The target is a bacterial cupin 2 conserved barrel domain-containing protein, or possibly one domain of it: MRVVHCADVKPGHRPDGRVVLPLLDLPVNVPVNQTAILFVEHPANFTEGRHHHQSLHEIFYFLDAADYWVNGTLLHLQPGDVLVLEPNDVHGAVPVPHKVRLIVFHVPKVPGDKVDAPAGKLAAT

The starting design is a 66-residue minibinder: SLSPQEEAEIRAEAARLMGIVRAVARLRARRQGKNLSPEEVAGMEAHLASLRRQLVEILRYARRNQ

Structure prediction before any mutation:
């Protein structure tokens, strides 16, 4: 058993203004069972470049209202909503005038799995 | 500190989220066509149980820092 208390975790500050708490990263000796869990805080008016993951599932649990673009659709998420992103689902946070807290799961954690979309190609329907 | 009602809400929240995580893990196993050994299944369930405990701590943290 491994316990990480959130209060003991040093926040990471990303260059895009996100605050990230890497709360759990447990290796298991099975090829597909390592799950990452993150507590993430987006600042007000945060914009994320559109991206996808090549092989993992990404699960968002929203603690605050948020807007996300997913595969050409604008989603309006409310507190308590869950967004499950399949491999190759193109997505990105859309700016809102408040900070947004969310919990992120990667099933499994796959280093280097993220692919950024070229700016001119995100507008394709 | 959080009330007993808030603690119960956090545990219910965590249970719901872990159900979704487990459903995704089962979907992935099915797509891979793999039959996990009983030891591999037990390891996965132990990992998910550990995640549930961590998720309770995260939800507690989030409520304390609203």

All structures and binding effects described here come from computation, and none is an experimental measurement.

The site is a largely hydrophobic face of the target's strands, including Ile37, Phe39, Ile59, Tyr61, Ile103, Phe105 and Val107, with polar groups offered by Thr35, His57, Glu86 and Arg101. The binder lays two helices against it. The first presents Glu13, Leu17, Val21, Val24 and Arg28, and the second presents His47, Leu51, Leu55, Ile58 and Ala62. Each variant is made from, and compared with, the best design so far, called the incumbent.

The first variant pairs E13W with Q66D, and computed binding goes down sharply. Binder Glu13 hydrogen-bonds to target Tyr61, while binder Gln66 only grazes target Arg101. The variant cannot be placed reliably on the target, so its contacts are unknown. Tryptophan cannot accept a hydrogen bond as a carboxylate does, which may matter, but the edits are not separated.

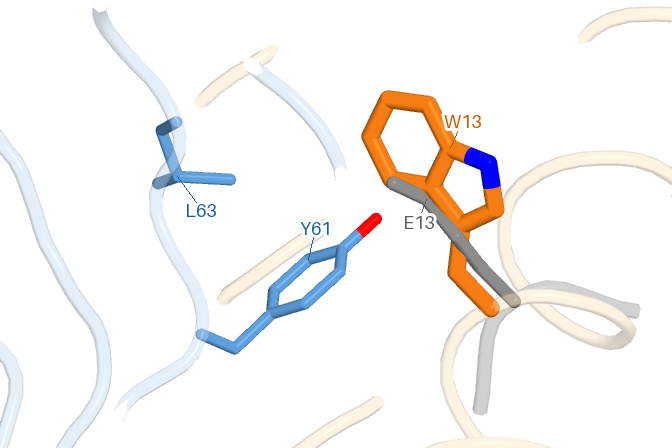
E13W is overlaid on the incumbent's pose near target Tyr61 and Leu63, with the old side chain gray, the new one orange and target residues blue. Each close-up shows one of several predicted models, with close polar atoms joined by dashes; some don't hold up in repeat predictions, and the text doesn't count them.

V21L with V24L is predicted to diminish binding greatly. In the incumbent, Val21 rests on target Phe105, and Val24 on target His57, Ile59 and Val107. Leucine is also hydrophobic but reaches farther. No dependable pose emerges, suggesting that at least one of these positions lacks room for it.

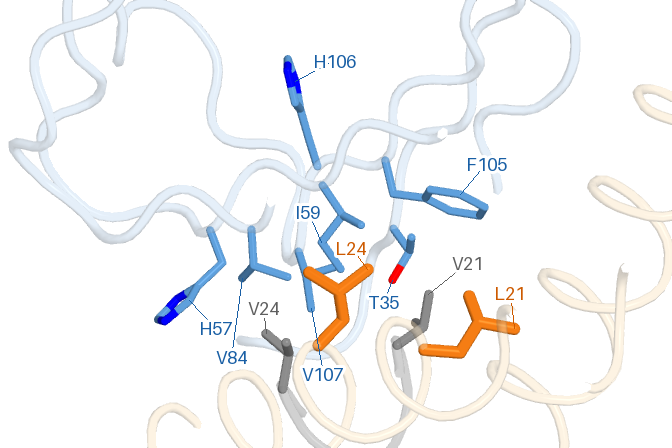
V21L and V24L are overlaid on the incumbent's pose among target Thr35, His57, Ile59, Val84, Phe105, His106 and Val107.

Combining I20V, A25Y and Q54P gives a far better predicted binder. Binder Ala25 has no lasting contact, whereas tyrosine there hydrogen-bonds to target Thr35 and lies against Val107. The other edits shed contacts: Val20 keeps target Ile59 but loses Val82, and Pro54 keeps target Leu24 but gives up Val3 and the hydrogen bonds to the Arg2 and Val4 backbone. Among other adjustments, binder His47 leaves target Leu26 and gains contacts with Val32, Gln34 and Thr35. Tyrosine's reach across a mixed polar and nonpolar patch is a plausible cause, though no edit is isolated. This variant becomes the incumbent, carrying all three edits forward.

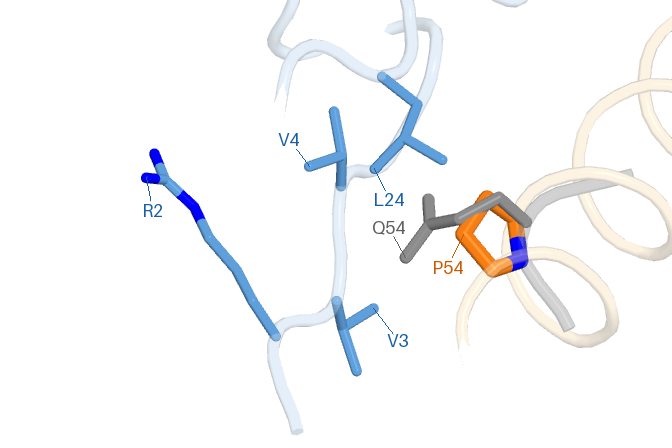
Q54P is shown with target Arg2, Val3, Val4 and Leu24.

With E13D, L55R and Y61A, computed binding falls steeply. Aspartate shortens the side chain that reaches target Tyr61, arginine puts a charge where leucine meets target Ile103 and Phe105, and alanine removes the binder's own ring from target Cys6 and Phe39. The variant's placement is uncertain, and any of these changes could be responsible.

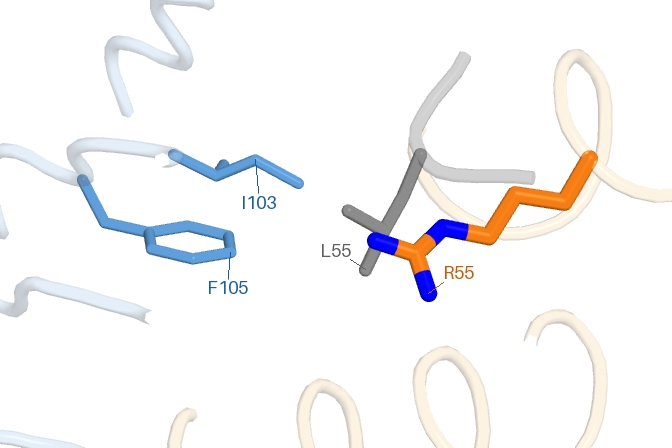
L55R is overlaid on the incumbent's pose beside target Ile103 and Phe105.

I58M plus A62E makes a much poorer predicted binder. The incumbent's Ile58 nestles among target Cys6, Leu23, Ile37, Phe39 and Ile103. Its Ala62 touches target Phe39 and hydrogen-bonds through its backbone to Arg101. No trustworthy pose results; flexible methionine may fill the hollow less well, or glutamate may be too large and polar beside the ring.

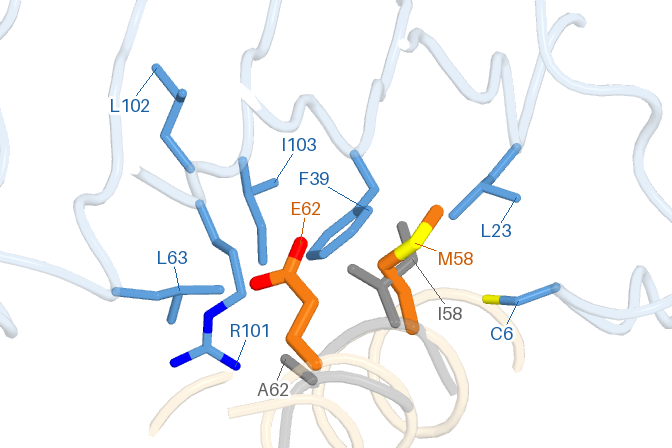
I58M and A62E are overlaid on the incumbent's pose with target Cys6, Leu23, Phe39, Leu63, Arg101, Leu102 and Ile103.

R16F and R26Y together are predicted to boost binding. Binder position 16 trades a hydrogen bond to the backbone of target Gly80 for nonpolar contact with Val82, which binder position 20 no longer covers. Position 26 has no persistent contact before or after. Elsewhere, binder Leu51 loses target Leu24, and binder Leu55 loses target Ile103. The phenyl ring against valine is the more visible explanation, but Tyr26 could contribute indirectly. Both edits pass into the new incumbent.

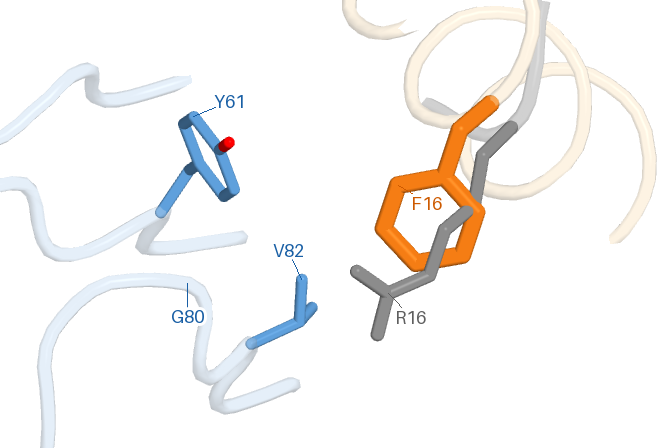
R16F is shown with target Tyr61, Gly80 and Val82.

A variant carrying M18I, S50G and R52K is a far poorer predicted binder. Binder Met18 and Arg52 make no sustained target contact, and Ser50 only brushes target Leu26. The variant has no reliable pose, which these contacts do not explain.

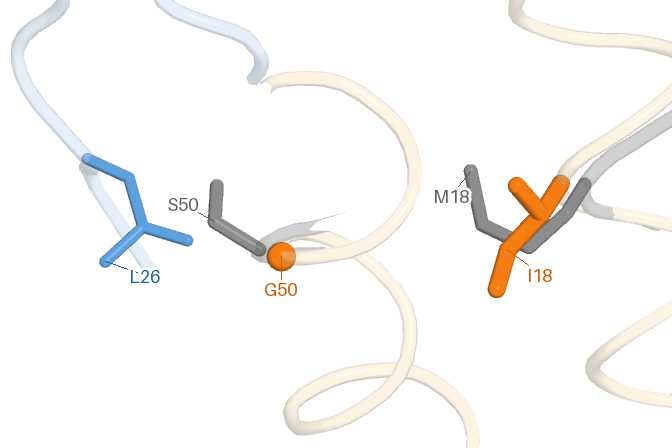
S50G and M18I are overlaid on the incumbent's pose with target Leu26.

S50G and R52K, with Met18 retained, also send computed binding far down. Placement is again uncertain, so M18I is not needed for the loss. Glycine tends to loosen helices, and lysine offers fewer hydrogen bonds than arginine, so the cause might lie within the binder's second helix.

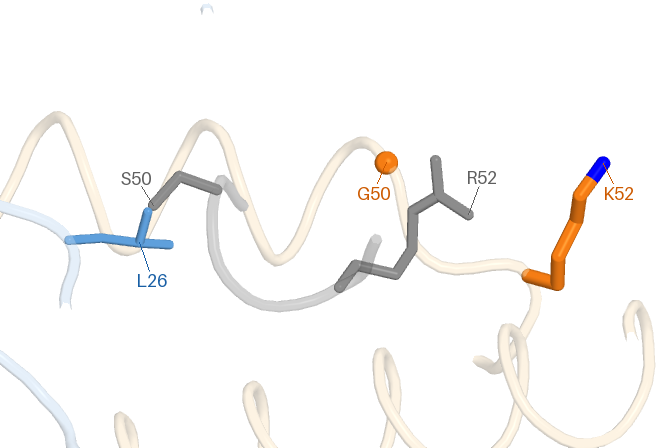
S50G and R52K are overlaid on the incumbent's pose with target Leu26.

Pairing E40D with S50G is predicted to diminish binding substantially. Binder positions 40 and 50 lose their faint contacts with target Pro31 and Leu26, and the binder shifts. Its Phe16 gains target Leu21 and Tyr61, and its Leu27 gains target Leu26. On the second helix, however, Leu59 leaves target Tyr61, and the binder's Tyr61 leaves target Cys6 and Leu21. The new packing apparently does not compensate.

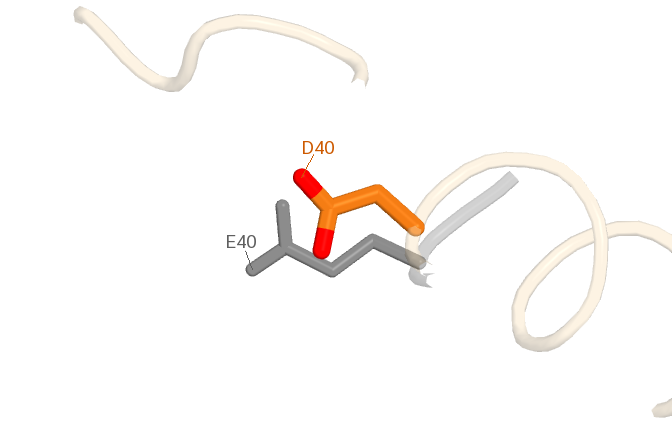
E40D is shown with the incumbent overlaid on the new pose and no target residue near enough to draw.

L17Y, V21M and Q66E yield a much poorer predicted binder. In the incumbent, Leu17 lies against target Tyr61 and Phe105, Val21 against Phe105, and Gln66 against Arg101. Glutamate might suit that arginine, but the other two edits add bulk beside the same aromatic ring. Crowding is a reasonable guess, though there is no dependable pose to confirm it.

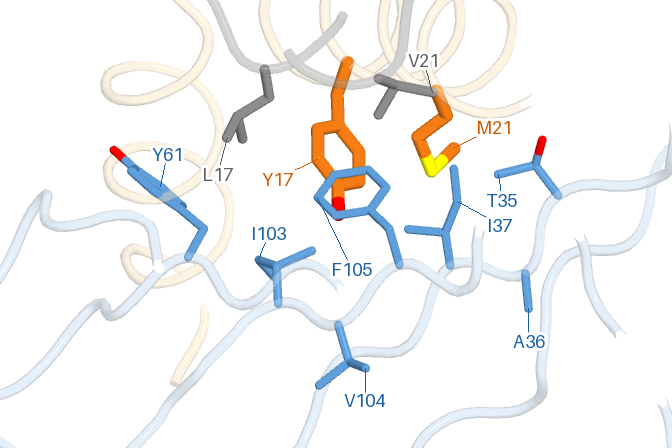
V21M and L17Y are overlaid on the incumbent's pose with target Thr35, Ala36, Ile37, Tyr61, Ile103, Val104 and Phe105.

Under E7N and S50G, computed binding drops a long way. Binder Glu7 has no steady partner on the target, so contacts say little about why no clear pose forms. The recurrence of S50G with different companions casts suspicion on it, although it is not tested alone.

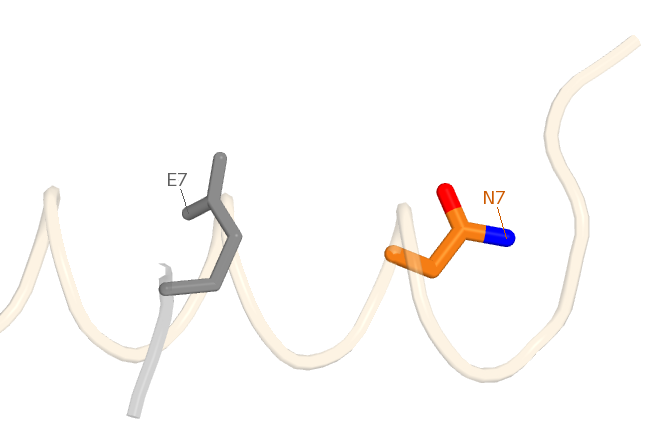
E7N is overlaid on the incumbent's pose, with no target residue near enough to draw.

R52K with R60Q is predicted to diminish binding severely. Neither binder arginine holds a lasting contact with the target, so the interface does not account for the loss or the uncertain placement. One or both may help support the binder's own fold.

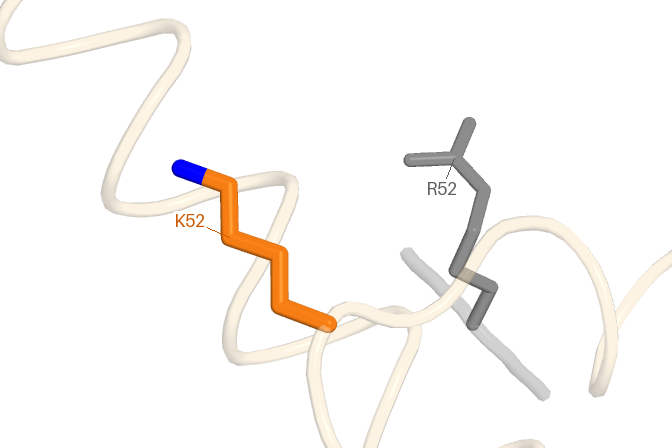
R52K is overlaid on the incumbent's pose, with no target residue in drawing range.

When H47L, L51K and A62D are combined, computed binding goes down steeply. Binder His47 touches target Val28 and Gln34 and hydrogen-bonds to Thr35, which a leucine side chain cannot do. Lysine brings a charge to where binder Leu51 meets target Thr35 and Ile37, and aspartate brings another beside target Phe39. Each is a plausible mismatch, and the variant finds no convincing pose.

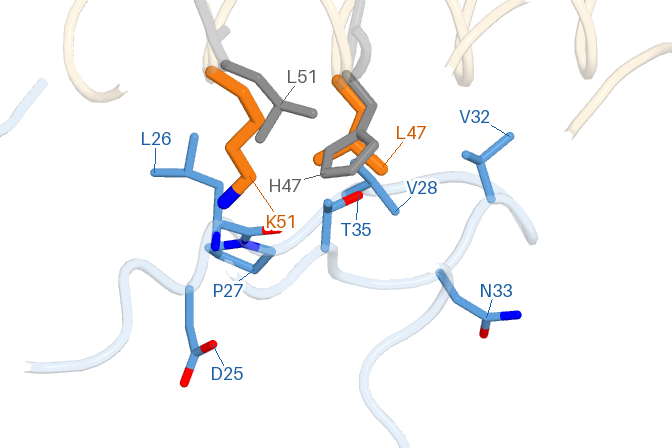
H47L and L51K are overlaid on the incumbent's pose with target Asp25, Leu26, Pro27, Val28, Val32, Asn33 and Thr35.

The variant with Y25M, H47V and E57Q is a far poorer predicted binder. The incumbent's Tyr25 rests on target Val32, Val107 and Pro108, and hydrogen-bonds to Thr35 and the backbone of Asn33 and Gln34; methionine only skims Thr35 and Val107. Valine at binder position 47 likewise loses the hydrogen bond to target Thr35, just grazing that residue and Val32. Position 57 gives up slight contacts with target His5 and Cys6. Losing the polar grip on the target's loop probably matters most, but the edits are not separated.

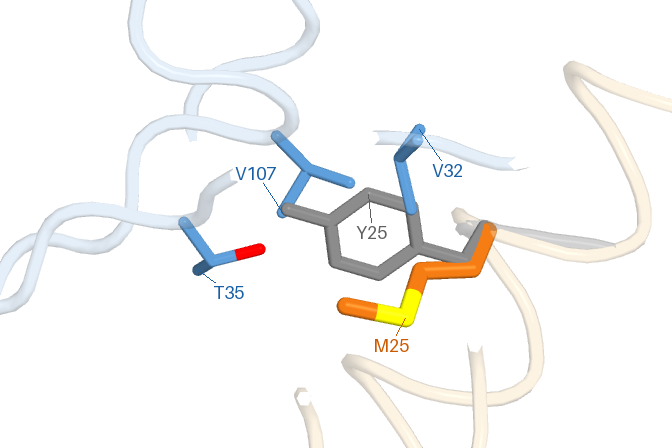
Y25M is shown with target Val32, Thr35 and Val107, with the incumbent overlaid on the new pose.

E13Y and R28M take computed binding far down. Binder Arg28 hydrogen-bonds to target His57 and the Ser55 backbone while lying along His57, Val107 and Pro108. Methionine can imitate arginine's nonpolar stem but not its hydrogen-bonding tip. Tyrosine, meanwhile, replaces the carboxylate that meets target Tyr61. Without a reliable pose, either change could be the cause.

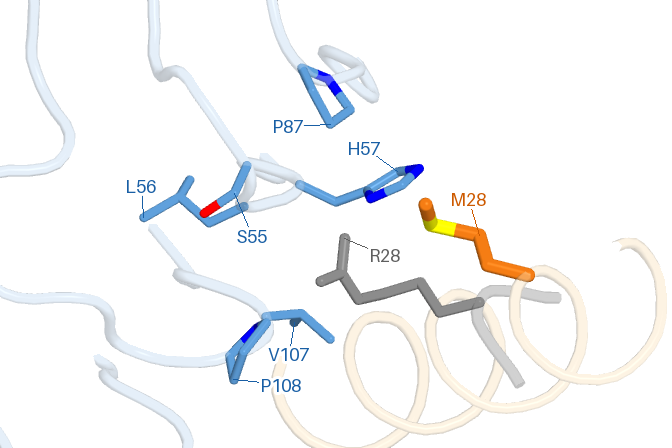
R28M is overlaid on the incumbent's pose with target Ser55, Leu56, His57, Pro87, Val107 and Pro108.

L17A plus S50A is predicted to diminish binding greatly. Alanine at binder position 17 is probably too short to cover target Tyr61 and Phe105 as leucine does, and the variant's placement is unclear. Alanine suits helices, so the argument against glycine at position 50 does not apply here, though the serine hydroxyl could matter in both cases.

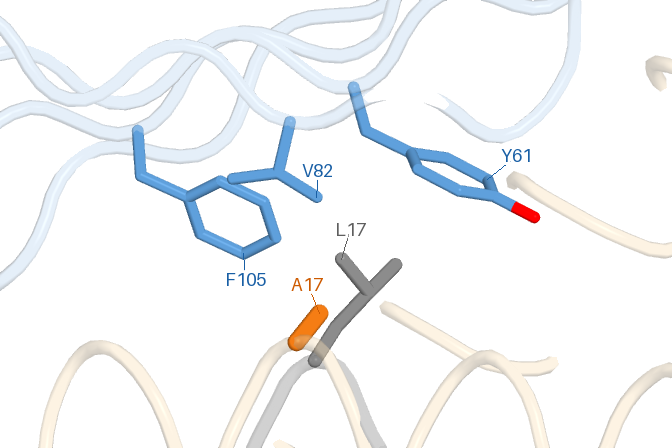
L17A is overlaid on the incumbent's pose with target Tyr61, Val82 and Phe105.

Together, I58L, Y61F and A62P make a much poorer predicted binder. All three binder positions touch target Phe39 in the incumbent. Leucine changes the branching that fits against target Ile37 and Ile103, phenylalanine removes the hydroxyl from the ring beside target Cys6 and Leu21, and proline may distort the backbone that bonds to target Arg101. No firm pose is available to distinguish these possibilities.

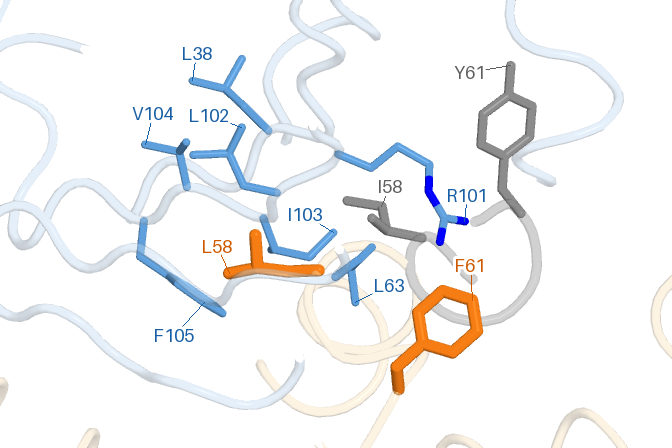
I58L and Y61F are overlaid on the incumbent's pose with target Leu38, Leu63, Arg101, Leu102, Ile103, Val104 and Phe105.

With R28V and R53E, computed binding goes down sharply. Binder Val28 still touches target His57, but lacks arginine's hydrogen bonds and its reach to Val107 and Pro108. Binder position 53 loses target Val3. The binder shifts, its Tyr61 leaving target Cys6 and Leu21 and its Gln66 leaving target Arg101, although its Leu55 regains target Ile103. Both replacements tried at position 28 lack a polar tip, which suggests that it matters, though neither is tested alone.

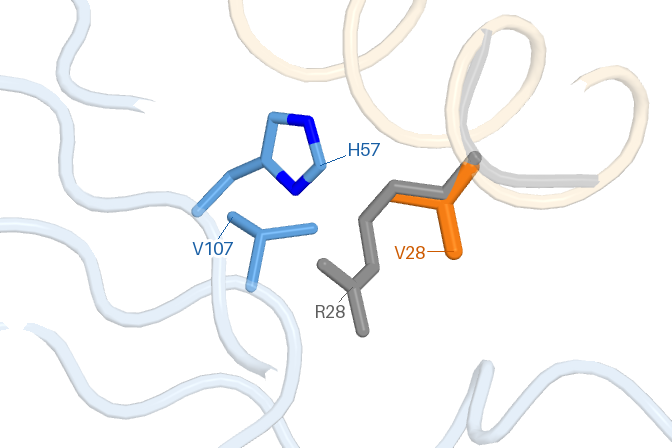
R28V is shown with target His57 and Val107, with the incumbent overlaid on the new pose.

The best design overall carries R16F, I20V, A25Y, R26Y and Q54P, and is a far better predicted binder than the start, with a confidently modelled interface: SLSPQEEAEIRAEAAFLMGVVRAVYYLRARRQGKNLSPEEVAGMEAHLASLRRPLVEILRYARRNQ

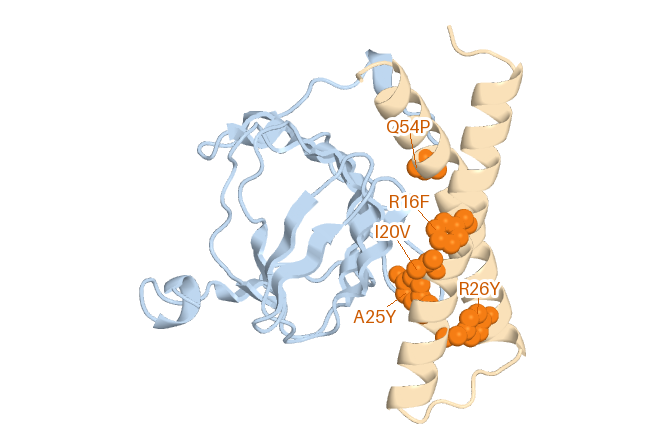
The whole final complex is shown with the target pale blue, the binder pale orange and the side chains that differ from the start as orange spheres.

On the binder's first helix, the predictions favor closely fitted nonpolar side chains: Phe16 on target Val82, Leu17 and Val21 on target Phe105, and Val20 and Val24 on target Ile59. On the second, they favor Leu51, Leu55, Ile58, Leu59, Tyr61 and a small Ala62 over the strand face around target Ile37, Phe39 and Ile103, with Pro54 accommodated beside target Leu24.

Around that core, they favor polar groups with enough reach: binder Tyr25 and His47 at the target loop containing Thr35, Arg28 at target Ser55 and His57, Glu13 at target Tyr61, and Arg31, which is never varied, in a salt bridge with target Glu86. Because every variant combines edits, these preferences are inferences. The predictions argue against enlarging binder positions 21 and 24, resizing 17, reshaping 58, putting charge at 51, 55 or 62, and removing the hydrogen-bonding groups at 25, 28 and 47. They also favor keeping Ser50 and Arg52, even though these have little or no contact with the target.